User: The target is a SAM domain-containing protein from Metastrongylidae.

Target sequence: MKVCENFYSSTSDPCKICVPVNDLSLEQVVVLSQPMKQWTIEKVASELKKILDPVIVTKFVEQQIDGRSLGLLTTDLLMTHMGLALGPALKVVDFVQSMRKLQESQQASVGAGEARVP

Starting nanobody, numbered sequentially: QVQLVESGGGSAQPGGSLRLSCAVSGSNSRILKVGWFRQAPGKQRELVARIFPKNGNTNYADSVKGRFTISRDNGWNTVYLQSNSLKPEDSAVYYCNVLALDLSINDLVRYWGQGTQVTVSS

Predicted structure:
Amino acid sequence: MKVCENFYSSTSDPCKICVPVNDLSLEQVVVLSQPMKQWTIEKVASELKKILDPVIVTKFVEQQIDGRSLGLLTTDLLMTHMGLALGPALKVVDFVQSMRKLQESQQASVGAGEARVP
Amino acid sequence: QVQLVESGGGSAQPGGSLRLSCAVSGSNSRILKVGWFRQAPGKQRELVARIFPKNGNTNYADSVKGRFTISRDNGWNTVYLQSNSLKPEDSAVYYCNVLALDLSINDLVRYWGQGTQVTVSS
């Protein structure tokens, strides 16, 4: 996704600035991101496809795992109920923990910035 | 590969009914979810209803609950959207959507139909 600002005056070029999504800072991406517990089943599948084999991701779609459900999964549930091997199960738990830490860090940063009123 | 053909759109009076159909064909794919989306002019495409082949579970947008019903035939060759008590706000292009595992490339793929227009007179 690109963010574009068009500043055409008397020339057709260099005033137009488009920023590809891959140039956004981590803070900008986090601020724009929806909290994990609000993710749809489709968003969950899209994110997990980045770290898991697609066949394994189909199990999450079939079990209708949305963001709220994703946050409740344990290694035992993933292995016992969804039939994941230990490796993939640990990757999911690690992903969830990493997402929580990232989103907690964003909230702490916003709170600190607002508290800087003199 | 999956191929989708929507049909059953058209005009209706307020309070009327239409039945939309999505013919689903293809090979080398495992269908995970079938959905109906709609898009009105100037608005973003939105989910209307979906059904999961694994267990038959369905979900609906709040705006259509109690009025629309998603269903399928026994072979999953056709997925239907029965649209009752139609309102002018339901006017949109309706799209069938499938999420499938494409076994030939080992990847999740989304397929969209070309859409069918539903127009409810005001």

Model: All structures and binding changes here are computed, not measured.

User: The first step is p.Leu101Asn with p.Asn106Ile, in the binder's CDR3. Leu101 rests against target Pro54, Val55 and Thr58, and Asn106 hydrogen-bonds to target Asp53. Is binding better or worse?

Model: Far worse, as predicted, so the starting nanobody remains the working design. The variant cannot be placed reliably. Losing both a hydrophobic contact and a hydrogen bond may be why.

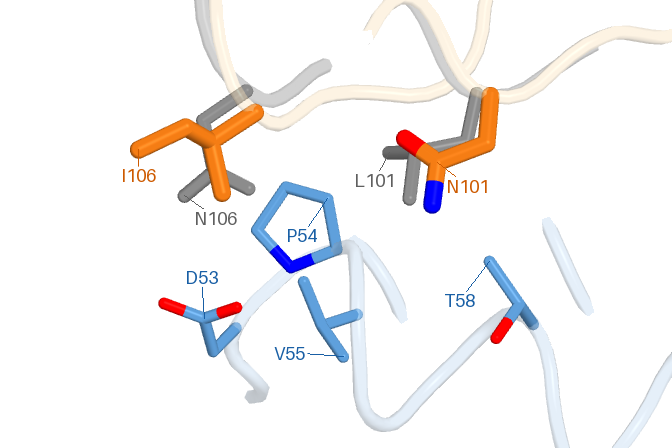
Mutations p.Leu101Asn and p.Asn106Ile are overlaid on the earlier pose, with old side chains gray, new ones orange, and target Asp53, Pro54, Val55 and Thr58 blue. Dashes in these pictures mark polar contacts in a single prediction; the discussion ignores those that don't recur across predictions.

User: Any benefit from p.Ser29Val with p.Lys33Ile in CDR1? Ser29 has no stable contact, while Lys33 forms a salt bridge with target Glu42.

Model: Yes, a predicted benefit, and both enter the working design. Val29 finds no regular partner, but Ile33 lies against target Glu42 and Val61. Added hydrophobic contact may outweigh the lost bridge, though neither mutation is tested alone.

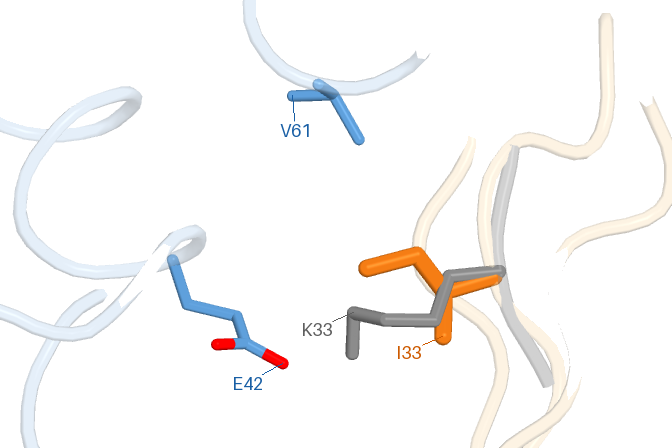
Mutation p.Lys33Ile is shown in the new pose with target Glu42 and Val61.

User: Do p.Phe52Leu and p.Leu108Phe make binding more or less avid? Phe52 in CDR2 touches target Ile41 and Gln64; Leu108 in CDR3 touches target Lys49 and Val57.

Model: Much less avid, by prediction. Leu52 trades target Ile41 for Glu62, and Phe108 trades target Lys49 for Thr58. Binder Leu32 and Leu101 also lose some packing, suggesting that the new shapes disturb the wider fit.

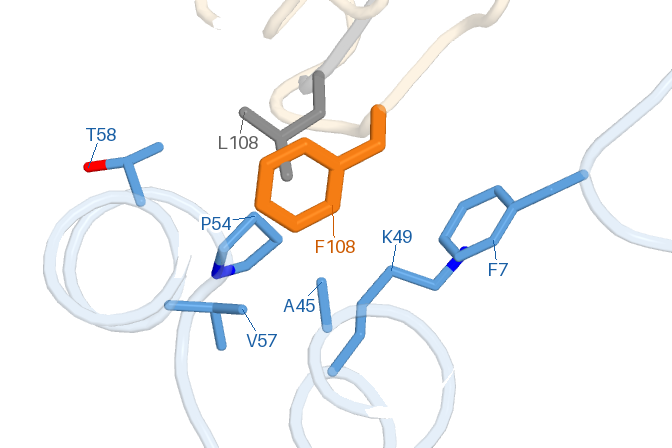
Mutation p.Leu108Phe is shown with target Lys49, Val57 and Thr58.

User: Arg30 in CDR1 hydrogen-bonds to target Thr58 and pairs with target Glu62. Does p.Arg30Tyr, with p.Phe52Val at the target Ile41 contact, improve or worsen binding?

Model: Predicted binding drops sharply, and no dependable pose emerges. Tyrosine lacks arginine's charge and valine lacks phenylalanine's reach, so two anchors probably go at once.

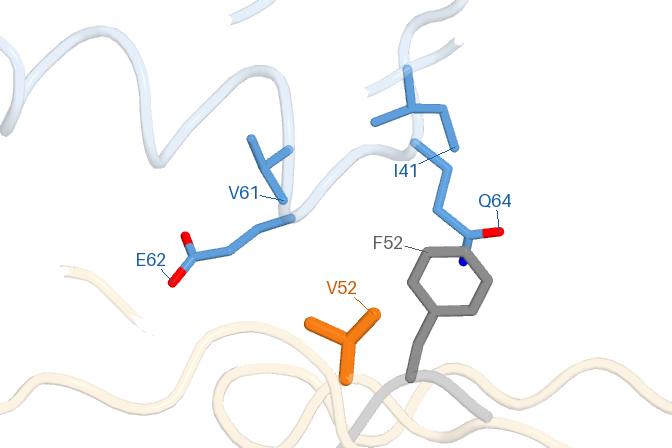
Mutation p.Phe52Val appears with target Ile41, Val61, Glu62 and Gln64.

User: Any gain from p.Leu32Tyr with p.Phe52Leu? Leu32 in CDR1 lies against target Thr58, Val61 and Glu62, and Phe52 against target Ile41 and Gln64.

Model: None. The pair is a major predicted liability, with no trustworthy pose. Tyrosine may crowd the target helix while leucine underfills the space left by the ring.

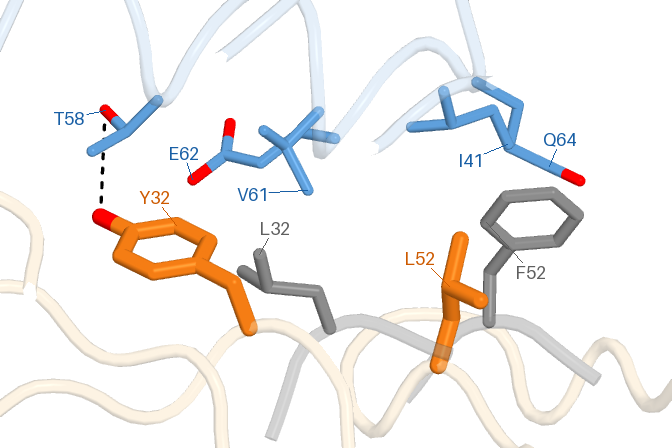
Mutations p.Leu32Tyr and p.Phe52Leu appear with target Ile41, Thr58, Val61, Glu62 and Gln64.

User: Does p.Arg30Lys with p.Pro53Lys bind more or less avidly? Arg30 engages target Thr58 and Glu62; Pro53 in CDR2 has no consistent partner.

Model: More avidly, the model predicts, and the working design takes both. Lys30 keeps the salt bridge to target Glu62 but releases Thr58, and Lys53 makes no lasting contact. The contacts alone do not explain the gain.

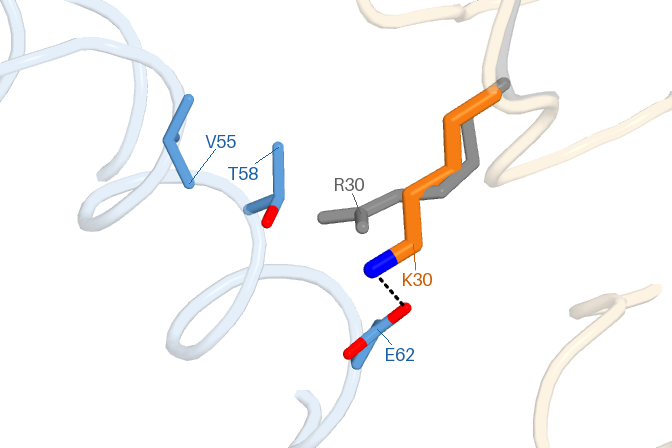
Mutation p.Arg30Lys is shown with target Val55, Thr58 and Glu62.

User: Is p.Arg50Tyr with p.Leu101Phe better or worse? Arg50 in CDR2 forms a salt bridge with target Glu42, and Leu101 covers target Pro54, Val55 and Thr58.

Model: Far worse in the prediction. Phe101 covers the same patch, but Tyr50 only grazes target Ile41. The lost bridge is a plausible cause, despite new contacts elsewhere, although the bulk of Phe101 could contribute.

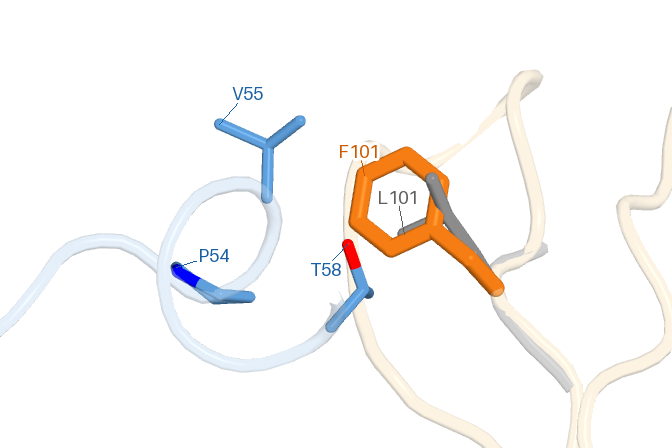
Mutation p.Leu101Phe appears in the new pose with target Pro54, Val55 and Thr58.

User: Any benefit from p.Leu32Val with p.Arg110Asp? Leu32 touches target Thr58, Val61 and Glu62, and Arg110 in CDR3 pairs with target Glu42.

Model: No predicted benefit and no real harm, so the working design stands. Val32 keeps only target Val61, and Asp110 disengages. The binder shifts, losing CDR3 packing but gaining hydrogen bonds to target Asp53 and Lys49, which may compensate.

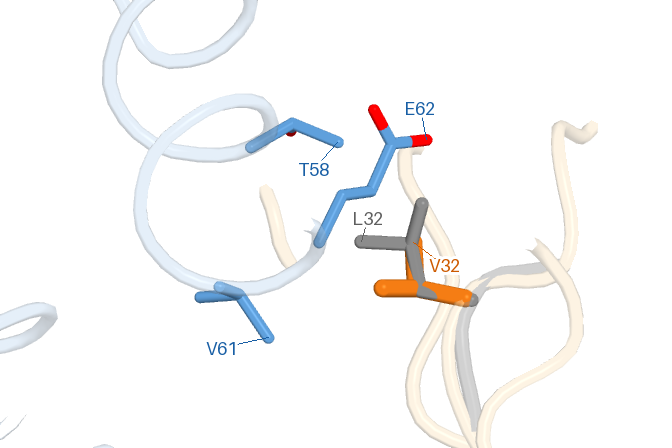
Mutation p.Leu32Val appears in the new pose with target Thr58, Val61 and Glu62.

User: With Leu32 on that same helix patch and Phe52 on target Ile41 and Gln64, do p.Leu32Phe and p.Phe52Met tighten or loosen binding?

Model: They are expected to loosen it greatly. Phe32 keeps leucine's partners, while Met52 meets target Val61 and Gln64. The pose moves and binder Leu101 leaves target Pro54 and Val55, so the cost may lie partly in CDR3.

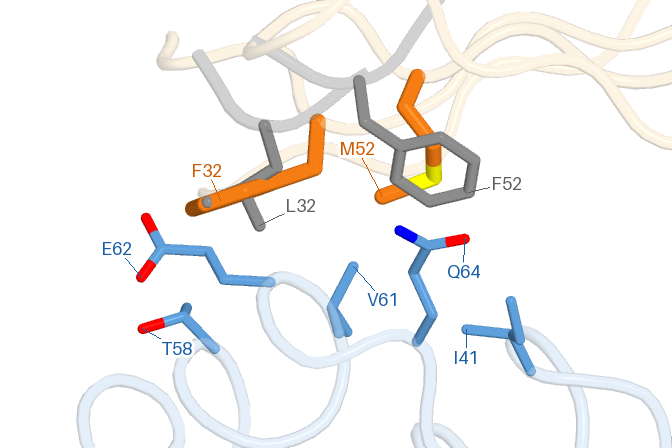
Mutations p.Leu32Phe and p.Phe52Met appear with target Ile41, Thr58, Val61, Glu62 and Gln64.

User: Ile33 touches target Val61, and Asp107 in CDR3 forms a salt bridge with target Lys49. Is p.Ile33Leu with p.Asp107Arg better or worse?

Model: Much worse; predicted binding falls and the pose is uncertain. Arginine would bring a positive charge near target Lys49, probably turning attraction into repulsion. Leucine's different branching may matter too.

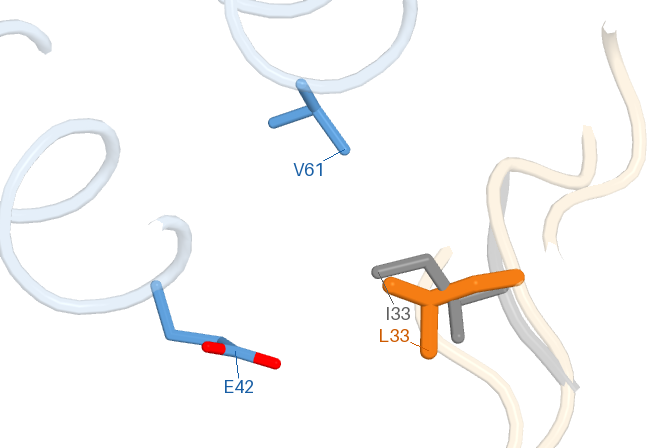
Mutation p.Ile33Leu is overlaid on the earlier pose with target Glu42 and Val61.

User: Any advantage in p.Arg50Asn with p.Asn106Arg? Arg50 pairs with target Glu42, and Asn106 now rests on target Pro54.

Model: None; the computed penalty is large. Arg106 gains a salt bridge to target Asp53, but the short Asn50 has no steady partner. The new bridge apparently cannot replace the old one.

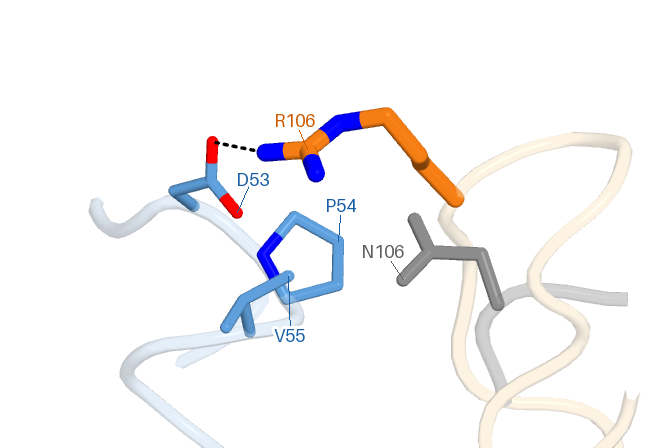
Mutation p.Asn106Arg is shown with target Asp53, Pro54 and Val55.

User: Does p.Arg50Asn with p.Asp107Trp bind more or less avidly? The old residues pair with target Glu42 and Lys49, respectively.

Model: Far less avidly, by prediction, with no convincing placement. Both replacements are neutral, so the likely cause is the removal of both salt bridges.

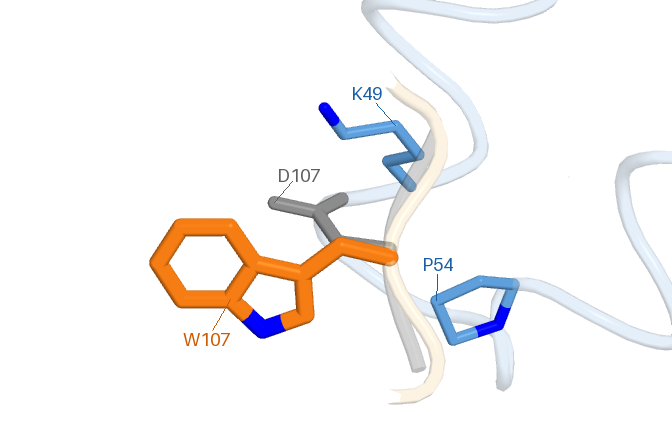
Mutation p.Asp107Trp is overlaid on the earlier pose with target Lys49 and Pro54.

User: In CDR2, Phe52 touches target Ile41 and Gln64, and Asn55 hydrogen-bonds to that glutamine. Is p.Phe52Leu with p.Asn55Arg better or worse?

Model: Worse; modelled binding drops, though less steeply than in the other steps changing Phe52. Leu52 retains only target Gln64, which Arg55 merely brushes. Contacts gained elsewhere seem not to repay the lost packing and hydrogen bond.

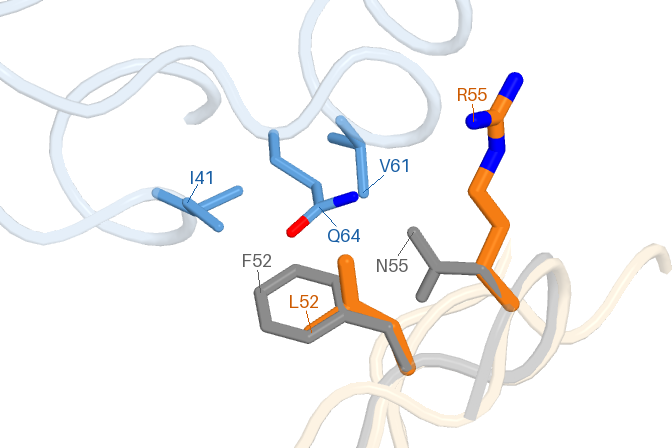
Mutations p.Phe52Leu and p.Asn55Arg appear in the new pose with target Ile41, Val61 and Gln64.

User: Any benefit from p.Asn55Tyr with p.Asp107Ile? Asn55 bonds to target Gln64, and Asp107 pairs with target Lys49.

Model: None; this is a severe predicted liability. In a shifted pose, Tyr55 hydrogen-bonds to target Gln63 and Ile107 meets target Tyr8. Target Lys49 loses both its salt bridge and its contact with binder Leu108, which may explain the drop.

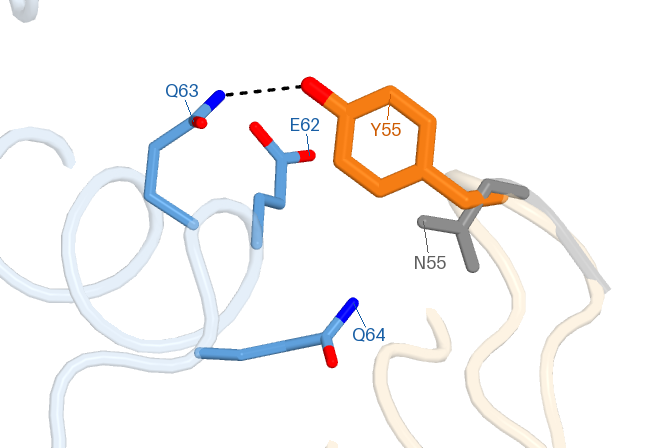
Mutation p.Asn55Tyr appears in the new pose with target Glu62, Gln63 and Gln64.

User: Is binding stronger or weaker with p.Leu32Val and p.Leu108Tyr? Leu32 contacts target Thr58, Val61 and Glu62; Leu108 contacts target Lys49 and Val57.

Model: It is predicted to be far weaker, and the pose is unresolved. Val32 is tolerated alongside Asp110, so suspicion falls on the bulky, more polar Tyr108, though its effect is not isolated.

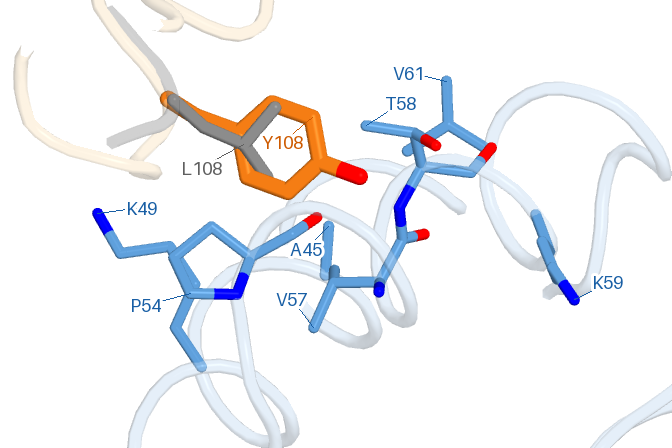
Mutation p.Leu108Tyr is overlaid on the earlier pose with target Ala45, Lys49, Val57 and Thr58.

User: Is p.Phe52Ile with p.Leu108Phe better or worse? Phe52 sits on target Ile41 and Gln64, and Leu108 on target Lys49 and Val57.

Model: Far worse, as computed. Ile52 touches target Glu62 and Gln64, while Phe108 spreads over target Ala45, Val57, Thr58 and Val61. That broader coverage apparently does not make up for their leaving target Ile41 and Lys49.

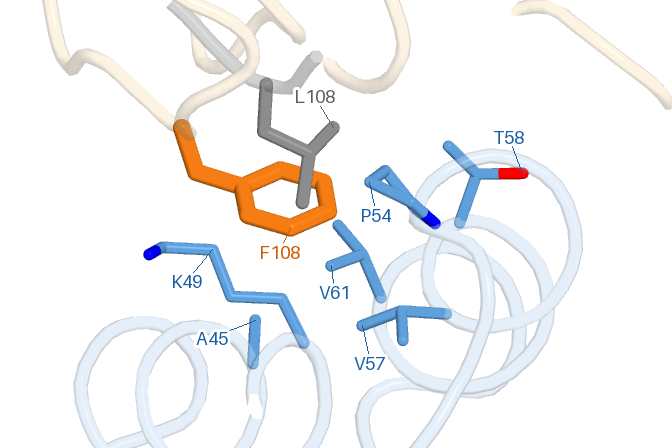
Mutation p.Leu108Phe appears with target Ala45, Lys49, Val57, Thr58 and Val61.

User: Any gain from p.Asn57Asp with p.Leu101Ile? Asn57 in CDR2 skims target Gln64, and Leu101 covers target Pro54, Val55 and Thr58.

Model: None; a large loss is predicted. Asp57 hydrogen-bonds to target Gln64, but Ile101 gives up target Val55, and binder Leu32 and Leu108 lose some packing. Isoleucine's branching may fit poorly, or the added negative charge may be costly.

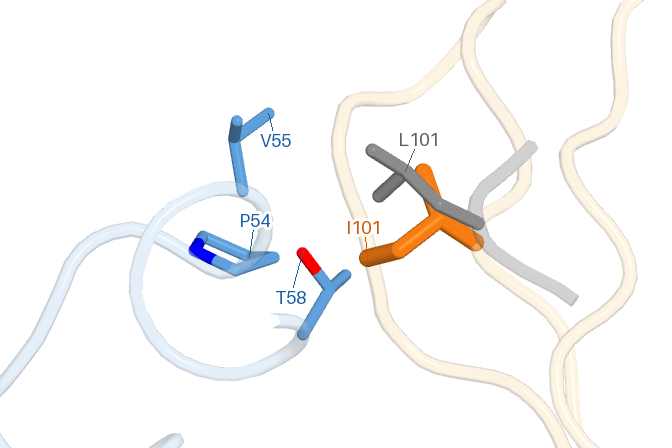
Mutation p.Leu101Ile is shown with target Pro54, Val55 and Thr58.

User: Which design is best overall?

Model: The working design carrying p.Ser29Val, p.Arg30Lys, p.Lys33Ile and p.Pro53Lys. It is predicted to bind better than the start, with moderate confidence in its interface.

Final sequence: QVQLVESGGGSAQPGGSLRLSCAVSGSNVKILIVGWFRQAPGKQRELVARIFKKNGNTNYADSVKGRFTISRDNGWNTVYLQSNSLKPEDSAVYYCNVLALDLSINDLVRYWGQGTQVTVSS

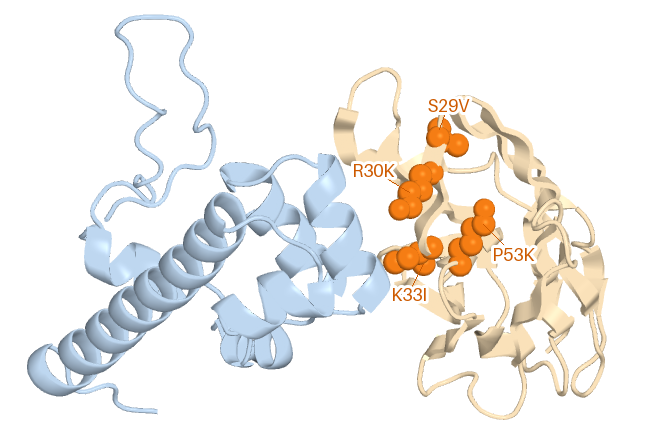
The final complex shows the target in pale blue, the binder in pale orange and the changed side chains as orange spheres.

User: What does this target want from a binder?

Model: The predictions favor aliphatic side chains against the target helix bearing Pro54, Val57, Thr58 and Val61, supplied by binder Leu32, Ile33, Leu101 and Leu108. They also favor the aromatic Phe52 against target Ile41 and Gln64, with the polar Asn55 nearby.

Around that core they favor complementary charges: binder Lys30 for target Glu62, binder Arg50 for target Glu42, and binder Asp107 for target Lys49. Binder Arg110 looks more dispensable.

They argue against aromatics at binder positions 32, 101 and 108, replacing Phe52, and giving up the charge of Arg50 or Asp107, even when new contacts appear elsewhere. Because every step pairs two mutations, these preferences for single positions remain inferences.